The target was a DUF4325 domain-containing protein from Bacteroidota.

Target sequence: MTKLDNAVVEAKIIKAVDEIKNKLKIDAVVVNIEFCPGKFISSQILVTLMGRIADSLEVNIPENCYIFHDKKTLKQLTIKEAAQKLIKEAQNEK

Starting minibinder sequence: SKKKIKKFKKFLKKIKKFFKKLLKWSKAQGKEFDPGKSDEMLDEMEEALKKIKEEAEKSEGEETFEEVIDKIEDAFIAIVKKWKAKQ

Co-folded model of the target and the binder:
């Protein structure tokens, strides 16, 4: 049961996205659980964050899982939704 | 020293696996959501990954996974900015 806590996962995603937002000098937005990173940040940059977040949480995110976008609805996900997707799809490093 | 070599081999396997995932994630997603994305931009990103992997292999255990991710992140930011400037 190495359970991933929603608040912990959300905080790690927020931190990673906020750091990238600052590097990109995107000043007019607040990075909170309602923020949609994919609306402002290229998927090519966001995939690097998936690796950073997975390493920090000591989990594996599958190759077919991209947490910032929902293929079925074609929506860019909020950080809250990305965290939920990560918790659902992540595998412990066992 | 054998412990150091095992740790370095684990590190290289982790980077190789991560690069494979990056390429899969990149190719599977994002074209319709990334204005200015092109096969040429993706080729440039793949070339940057090759270079970063070679540097990690030469680091002989002196580089961390976070340092590798930082390099990738910075390279990808630079590439994306370059291609956005062409719009």
């Amino acid at each position: 049961m190495t359970k991933l806590d929603n608040a912990v996962v959300e905080a790690k995603i927020i931190k990673a996205v906020d750091e990238i937002k600052n590097k990109l000098k995107i000043d007019a937005v607040v990075v909170n659980i309602e923020f949609c990173p994919g609306k402002f940040i290229s998927s090519q940059i966001l995939v690097t964050l998936m690796g950073r977040i997975a390493d920090s949480l000591e989990v594996n995110i599958p190759e077919n899982c991209y947490i910032f976008h929902d293929k079925k609805t074609l929506k860019q996900l909020t950080i809250k939704e990305a965290a939920q997707k990560l918790i659902k799809e992540a595998q412990n490093e066992k | 020293s054998k412990k150091k070599i095992k740790k370095f081999k684990k590190f290289l396997k982790k980077i190789k696996k991560f690069f494979k995932k990056l390429l899969k994630w990149s190719k599977a997603q994002g074209k319709e959501f990334d204005p200015g994305k092109s096969d040429e931009m993706l080729d440039e990103m793949e070339e940057a990954l090759k270079k970063i992997k070679e540097e990690a292999e030469k680091s002989e255990g002196e580089e961390t996974f976070e340092e590798v991710i930082d390099k990738i992140e910075d390279a990808f930011i630079a590439i994306v900015k370059k291609w956005k400037a062409k719009q």

All structures and outcomes here came from computational prediction, and none was measured in an experiment.

The first mutant of the binder had glutamate in place of Lys14 and lysine in place of Ala28. Lys14 had formed a salt bridge with the target's Asp55, while Ala28 had only grazed its Lys71. Predicted binding was weaker, so the starting design remained the parent. Neither new residue held a steady contact, and putting an acid near Asp55 probably turned an attraction into a repulsion.

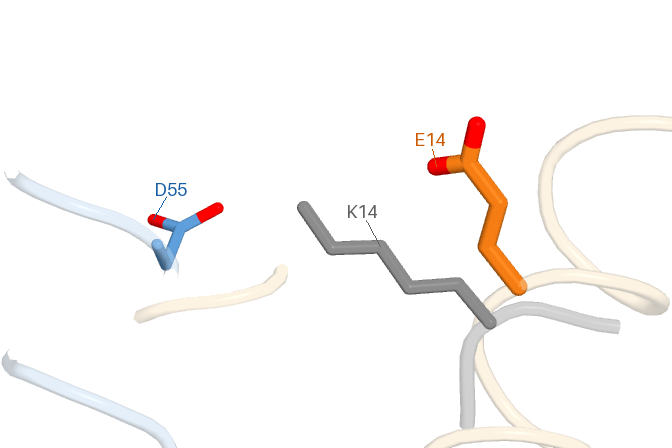
Glutamate in place of Lys14 beside the target's Asp55, with the old side chain gray, the new one orange and target residues blue. These views use one predicted model apiece and draw its polar contacts as dashes; the text follows the consensus of the predictions, so the two can differ.

Next came tyrosine in place of Phe18, isoleucine in place of Ala28 and leucine in place of Met45. Phe18 had rested on the target's Gly51 and Met45 on its Gln44. The predicted effect was neutral, and the parent stayed. Tyr18 added a hydrogen bond to the backbone of the target's Thr48, but the packing was largely preserved and Ile28 remained peripheral, which may explain the unchanged result.

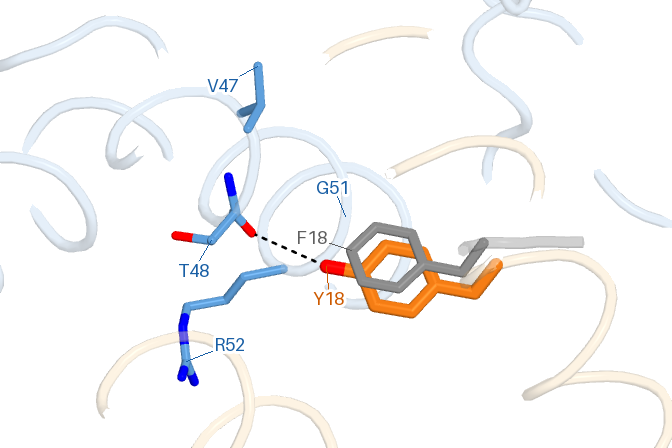
Tyrosine in place of Phe18, with the target's Val47, Thr48, Gly51 and Arg52.

Another mutant combined isoleucine in place of Lys14, arginine in place of Asp34 and valine in place of Ile77. On the target, Lys14 had paired with Asp55, Asp34 had hydrogen-bonded to Ser42 and Ser43, and Ile77 had covered Lys23, Leu24 and Ile45. It scored far below the parent. The binder shifted, Ile14 moved against the target's Glu63, Arg34 found no stable partner, and Val77 lost the target's Lys23. Removing two polar anchors at once was a plausible cause.

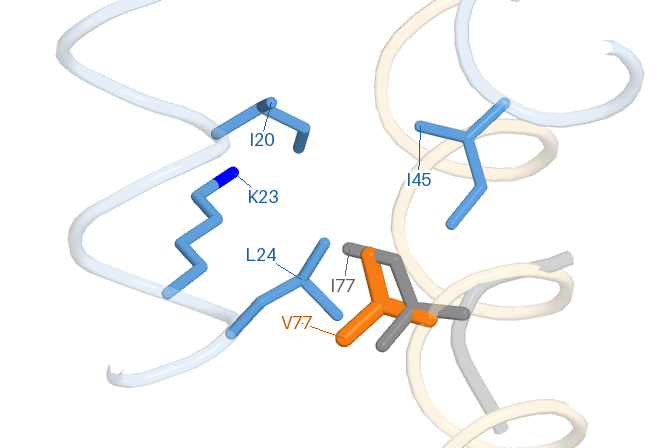
Valine in place of Ile77, with the target's Ile20, Lys23, Leu24 and Ile45.

Glycine in place of Phe33 was tested with serine in place of Ile69 and isoleucine in place of Lys81. Phe33 had lain against the target's His69, Leu74 and Gln76, Ile69 against its Arg52, and Lys81 loosely near its Lys23 and Leu24. The predicted effect was negative. Ser69 still met the target's Arg52 and Ile81 settled on its Leu24, but Gly33 made no lasting contact. The loss of nonpolar surface at binder positions 33 and 69 probably outweighed the added packing.

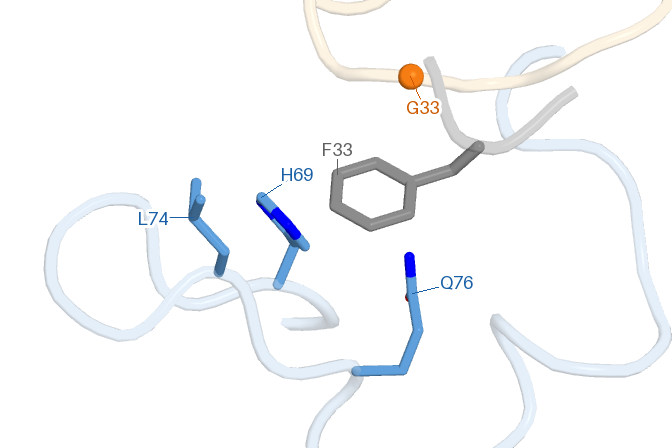
Glycine in place of Phe33, with the target's His69, Leu74 and Gln76.

Phenylalanine went in place of both Leu22, which had packed against the target's Val47, and Ser26, which had hydrogen-bonded to its Gln44. Predicted binding was weaker. Phe22 lay on the target's Ser43 instead, and Phe26 only brushed Gln44. The binder's Trp25, between them, lost its packing on Val47 and hydrogen bonds to the target backbone, suggesting that the added rings crowded it.

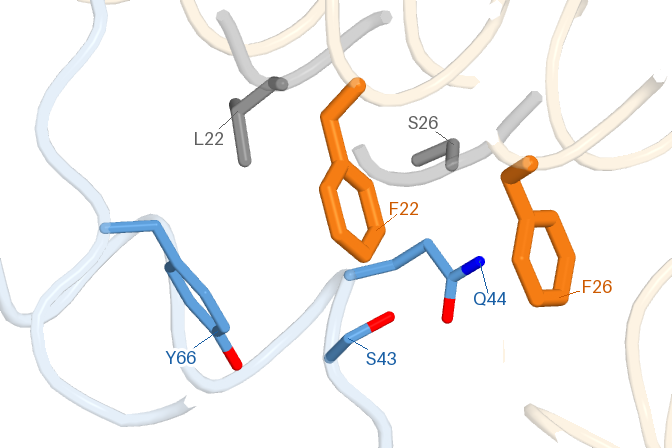
Phenylalanine in place of Leu22 and Ser26, with the old binder overlaid on the new pose and the target's Ser43, Gln44 and Tyr66.

The next edits were phenylalanine in place of Leu23, asparagine in place of Gln29 and tryptophan in place of Phe76. Leu23 had had no regular partner, Gln29 had contacted the target's Tyr66 and His69, and Phe76 had sat on its Thr48. The predicted effect was strongly negative. Phe23 and Trp76 both pressed on the target's Gln44, Asn29 lost contact, and the binder moved, breaking hydrogen bonds made by its Lys21. Extra bulk around Gln44 may have forced the move.

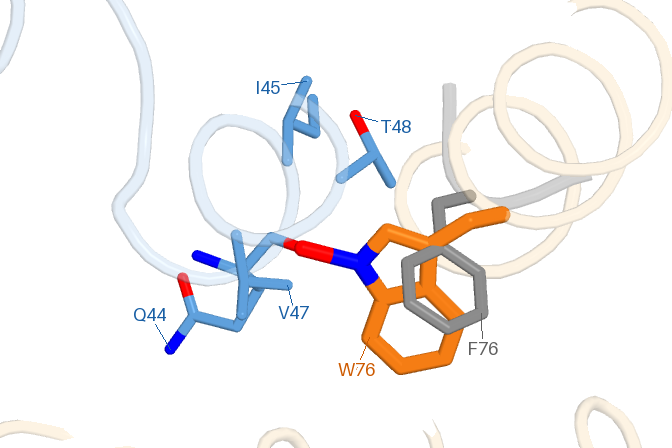
Tryptophan in place of Phe76, with the target's Gln44, Ile45, Val47 and Thr48.

Isoleucine in place of Leu22 came with asparagine in place of Lys24 and tyrosine in place of Gln29. On the target, the old residues had respectively packed on Val47, formed a salt bridge with Glu63, and contacted Tyr66 and His69. This mutant scored level with the parent and was not kept. Ile22 made only light contacts, Asn24 hydrogen-bonded to the target's Glu63, and Tyr29 lay along its loop from Asn64 to Tyr66, bonding to the backbone. Gains and losses apparently balanced.

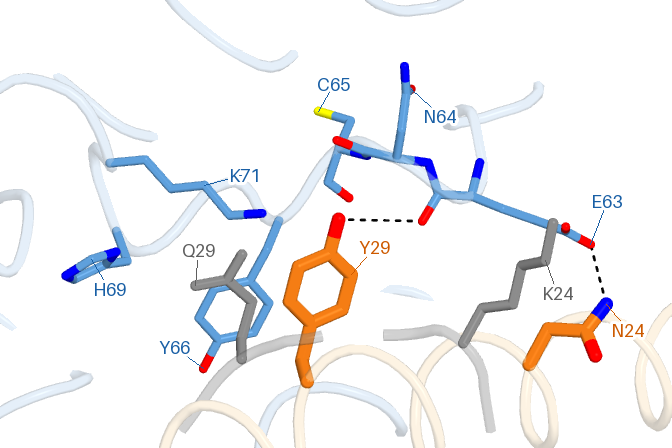
Tyrosine in place of Gln29 and asparagine in place of Lys24, with the target's Glu63, Asn64, Cys65, Tyr66, His69 and Lys71.

On the binder's third helix, valine went in place of both Ile69 and Ile72, and leucine in place of Glu73. Ile69 had packed on the target's Arg52, and Ile72 had scarcely reached its Thr48. Glu73 had lain on the target's Ile20 while forming salt bridges with its Lys23 and Arg52. Predicted binding was stronger, and this mutant became the parent. Val69 kept its contact, Val72 closed onto Thr48, and Leu73 nestled among the target's Ile20, Thr48 and Leu49. Burying a charge is costly, so this largely nonpolar patch may have suited leucine better despite the lost salt bridges. The smaller valines may also have let the helix sit closer, and no edit could be credited alone.

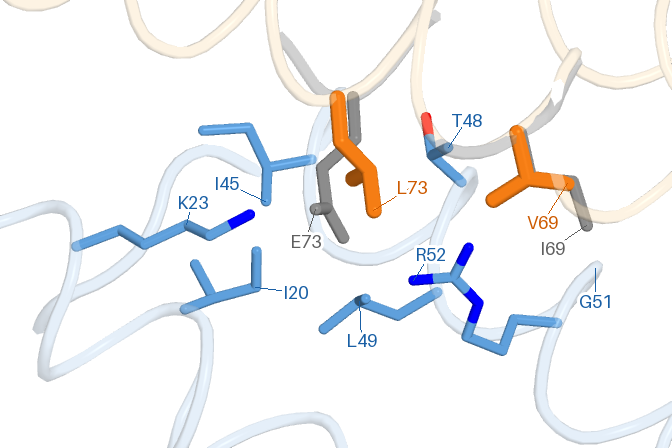
Leucine in place of Glu73 and valine in place of Ile69, with the target's Ile20, Lys23, Ile45, Thr48, Leu49, Gly51 and Arg52.

That parent received arginine in place of Lys21 and methionine in place of Lys37. Lys21 had by then been packing on the target's Val47 and bonding to the backbone of its Pro62 and Cys65, while Lys37 had hydrogen-bonded to its Ser42. The predicted effect was positive, and both edits were carried forward. Arg21 kept the lysine's contacts and also reached the backbone of the target's Ile61, whereas Met37 only skimmed the surface. Arginine can donate hydrogen bonds to several carbonyls at once, making it the likelier contributor, though it was not tested alone.

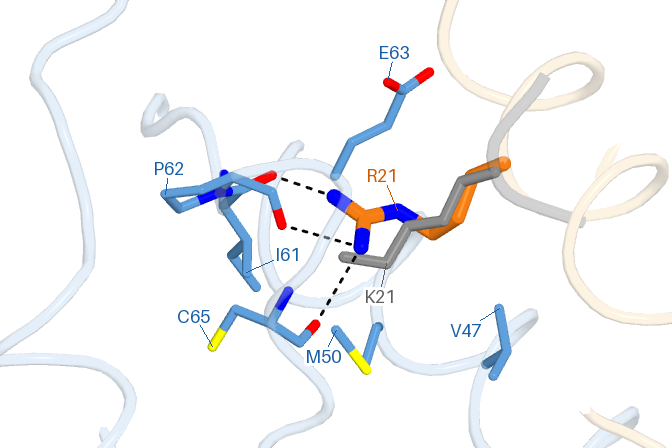
Arginine in place of Lys21, with the target's Val47, Met50, Ile61, Pro62, Glu63 and Cys65.

The following mutant had methionine in place of Lys17, leucine in place of Arg21 and glutamate in place of Asp74. Lys17 had grazed the target's Asn60 and Glu93, Arg21 had held its loop backbone, and Asp74 had paired with its Lys23. It scored below the parent. Glu74 preserved the salt bridge, and Met17 had no steady partner. Leu21 packed on the target's Val47 and Glu63, but its side chain could not hydrogen-bond to the loop, which was probably the main loss.

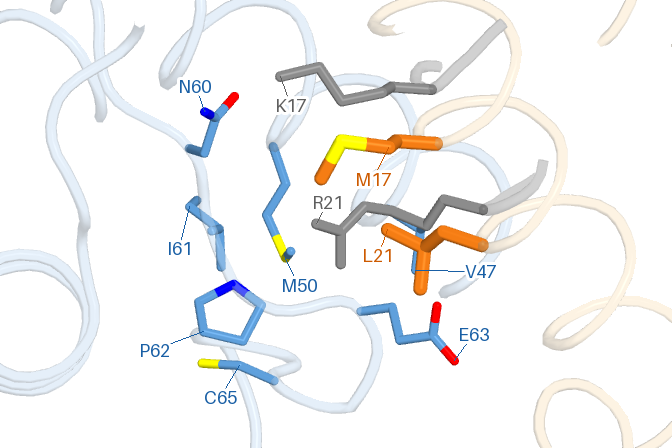
Leucine in place of Arg21 and methionine in place of Lys17, with the target's Val47, Met50, Asn60 to Glu63, and Cys65.

Glutamine in place of Asp70 was combined with methionine in place of Ile77 and asparagine in place of Lys81. On the target, Asp70 had formed a salt bridge with Arg52, Ile77 had covered Lys23 and Leu24, and Lys81 had bonded to the Lys23 backbone. Predicted binding was essentially unchanged, and the parent stayed. Gln70 still hydrogen-bonded to Arg52, and Met77 extended to the target's Ile20, perhaps offsetting the bonds to Lys23 lost by binder positions 74 and 81.

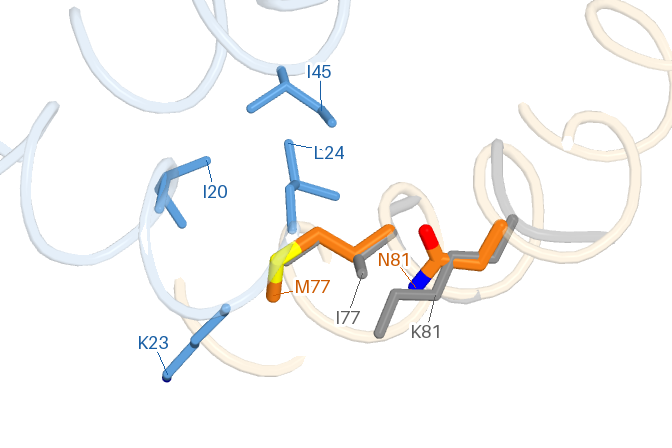
Methionine in place of Ile77 and asparagine in place of Lys81, with the target's Ile20, Lys23, Leu24 and Ile45.

Glutamate then went in place of Lys20, a salt-bridge partner of the target's Glu63, and phenylalanine in place of Leu73, which had filled the patch at the target's Ile20, Thr48 and Leu49. Predicted binding was much weaker. Glu20 hardly met Glu63, as expected for like charges. Phe73 additionally reached the target's Ile45 and Arg52, so its contacts showed no obvious defect. Repulsion, an oversized ring or both could have been responsible.

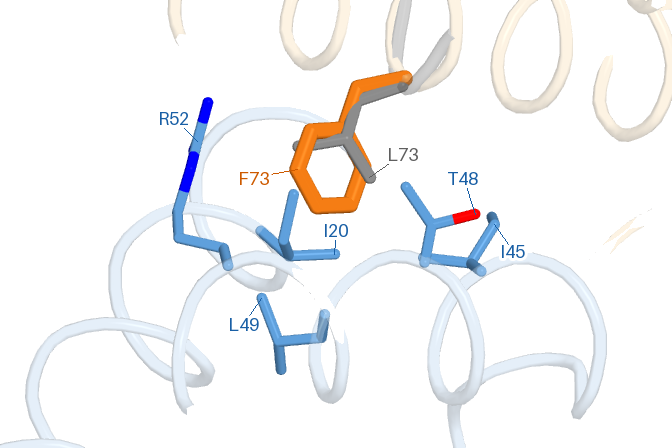
Phenylalanine in place of Leu73, with the target's Ile20, Ile45, Thr48, Leu49 and Arg52.

Another mutant carried leucine in place of Phe19, isoleucine in place of Trp25 and glutamate in place of Gln29. Of these, only Trp25 had been steadily engaged in this parent, against the target's Ser43, Gln44, Val47 and Tyr66. The predicted effect was neutral, and the edits were dropped. Ile25 made little contact, but the binder shifted so that Leu19 met the target's Gln44, Glu29 bonded to its His69, and the binder's Lys7 took over the Asp55 salt bridge from Lys14. The new arrangement seemingly compensated for the missing tryptophan.

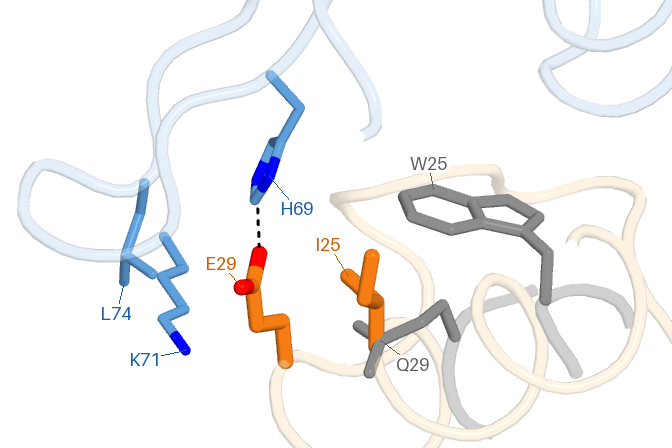
Isoleucine in place of Trp25 and glutamate in place of Gln29, with the old binder overlaid on the new pose and the target's His69, Lys71 and Leu74.

Alanine in place of Asp34 was paired with phenylalanine in place of Val69. Asp34 had bonded to both the side chain and backbone of the target's Ser43, and Val69 had rested on its Arg52. The mutant scored far below the parent. Ala34 kept only a faint contact, and although Phe69 still packed on Arg52, the binder's Glu66 lost its hydrogen bond there. Aspartate is well suited to capping the start of a helix, where Ser43 sits, and both mutants lacking it fared badly, though each had other edits.

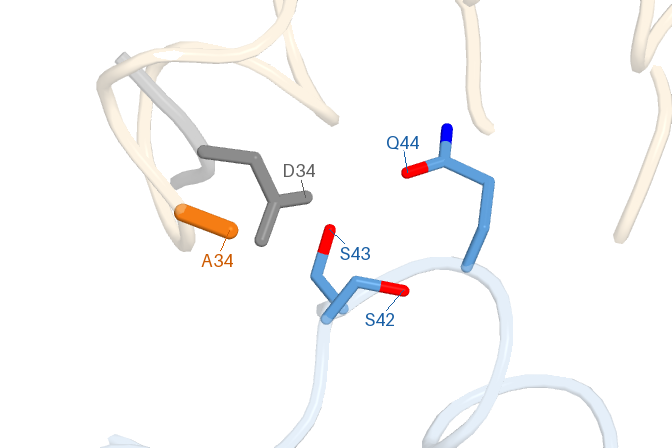
Alanine in place of Asp34, with the target's Ser42, Ser43 and Gln44.

Next were alanine in place of Phe65, which had leaned on the target's Asp55, and isoleucine in place of Leu73, from the patch at its Ile20, Thr48 and Leu49. The predicted effect was strongly negative. Ala65 lost contact, Ile73 no longer reached Leu49, and the binder shifted, pulling its Lys14 and Phe18 from their partners. Isoleucine branches closer to the backbone than leucine and may have fitted poorly, but the missing ring could have mattered as much.

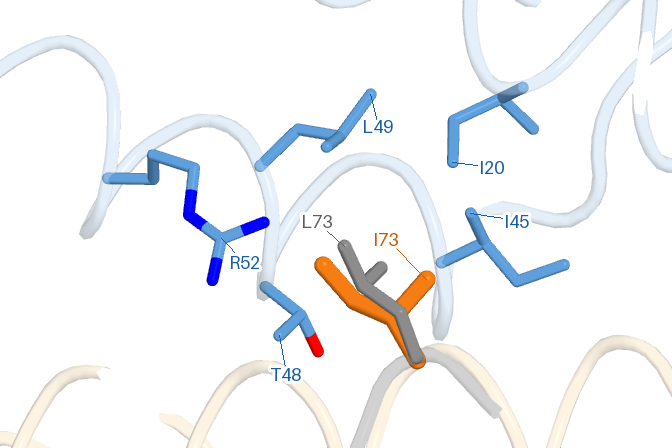
Isoleucine in place of Leu73, with the target's Ile20, Ile45, Thr48, Leu49 and Arg52.

Histidine in place of Lys17 came with tryptophan in place of Phe65 and threonine in place of Phe76. On the target, Lys17 had been loosely near Asn60 and Glu93, Phe65 on Asp55, and Phe76 on Gln44 and Ile45. Predicted binding was weaker. His17 hydrogen-bonded to the target's Glu63 and Trp65 to its Asp55, while Thr76 kept the same neighbors in a shifted pose. The contacts gave no clear explanation, although threonine would bury less surface than phenylalanine.

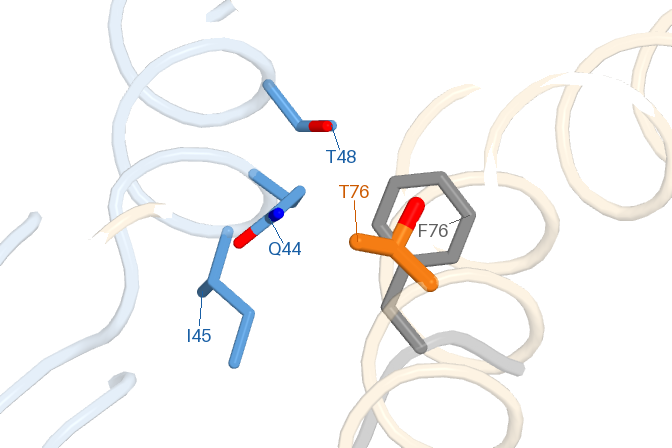
Threonine in place of Phe76, with the target's Gln44, Ile45 and Thr48.

A further mutant had glutamate in place of Gly30, leucine in place of Phe33 and tyrosine in place of Phe76. Gly30 had brushed the target's Ser43 and Gln44, Phe33 had packed on its Tyr66 and His69, and Phe76 on its Gln44 and Ile45. It scored about even with the parent, which was retained. Glu30 formed a salt bridge with the target's Lys71, Leu33 lay on its Ser43 and His69, and Tyr76 matched the old contacts. Both packing sites appeared to tolerate broadly similar side chains.

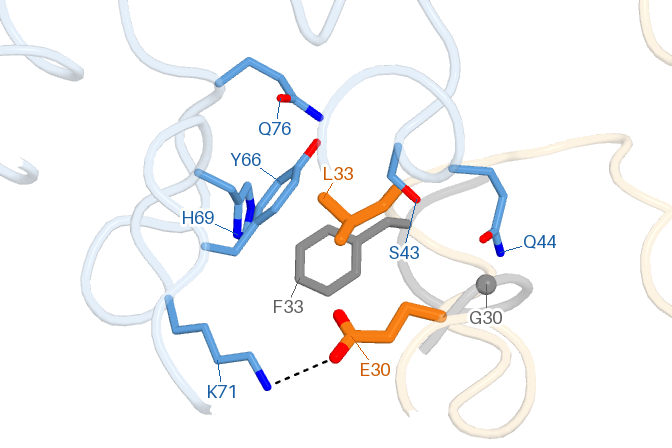
Leucine in place of Phe33 and glutamate in place of Gly30, with the target's Ser43, Gln44, Tyr66, His69, Lys71 and Gln76.

Alanine went in place of Val69, which had touched the target's Arg52, and glycine in place of Phe76, which had covered its Gln44 and Ile45. The predicted effect was negative. Ala69 still met Arg52, but Gly76 was left with only a slight contact to Ile45. Glycine probably left a gap and may have loosened the helix, and new packing by the binder's Phe33 and Val80 did not make up for it.

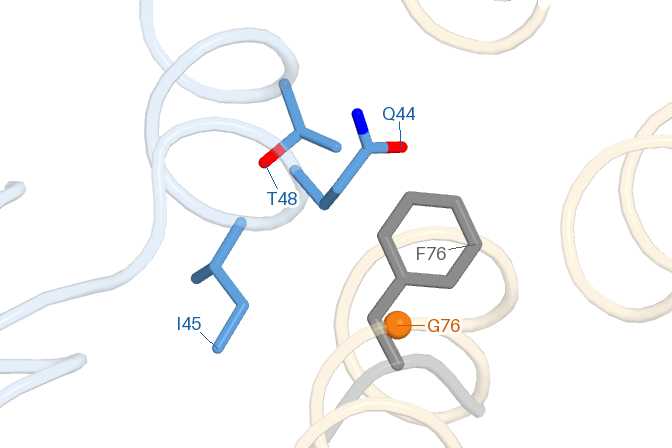
Glycine in place of Phe76, with the target's Gln44, Ile45 and Thr48.

The best design overall had arginine in place of Lys21, methionine in place of Lys37, valine in place of Ile69 and Ile72, and leucine in place of Glu73. It scored above the starting design, with a confidently predicted interface.

Final sequence: SKKKIKKFKKFLKKIKKFFKRLLKWSKAQGKEFDPGMSDEMLDEMEEALKKIKEEAEKSEGEETFEEVVDKVLDAFIAIVKKWKAKQ

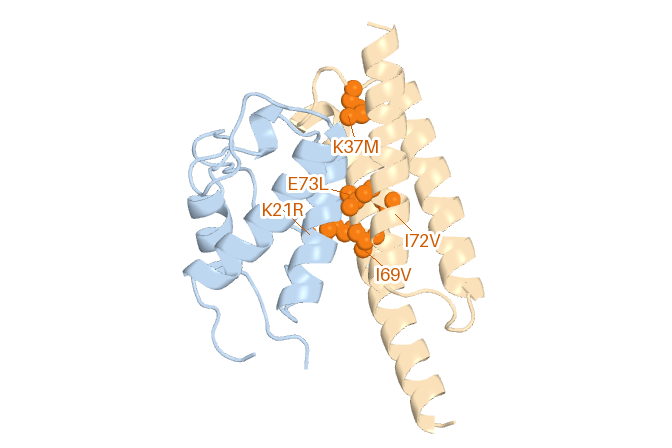
The final complex, with the target pale blue, the binder pale orange and side chains that differ from the start shown as orange spheres.

Since every mutant combined edits, the preferences at single positions remained inferences. The predictions favored closely fitted nonpolar side chains on the binder's third helix: leucine at 73 against the target's Ile20, Thr48 and Leu49, valines at 69 and 72, phenylalanine at 65, and phenylalanine or tyrosine at 76 over the target's Gln44 and Ile45. Phenylalanine or leucine suited binder position 33, beside the target's His69. Around this packing, they favored Arg21 for the target's backbone at Ile61, Pro62 and Cys65, Asp34 for its Ser43, and Lys14 and Lys20 for its Asp55 and Glu63.

The changes to avoid, by the same predictions, were acids facing those two target acids, loss of the hydrogen-bonding side chains at binder positions 21 and 34, glycine at 33 or 76, and added bulk near the target's Ser43 and Gln44. Mutants with a much larger or smaller residue at binder position 69, or with phenylalanine or isoleucine at 73, also scored below their parents. Extra hydrogen bonds and salt bridges did not reliably strengthen predicted binding.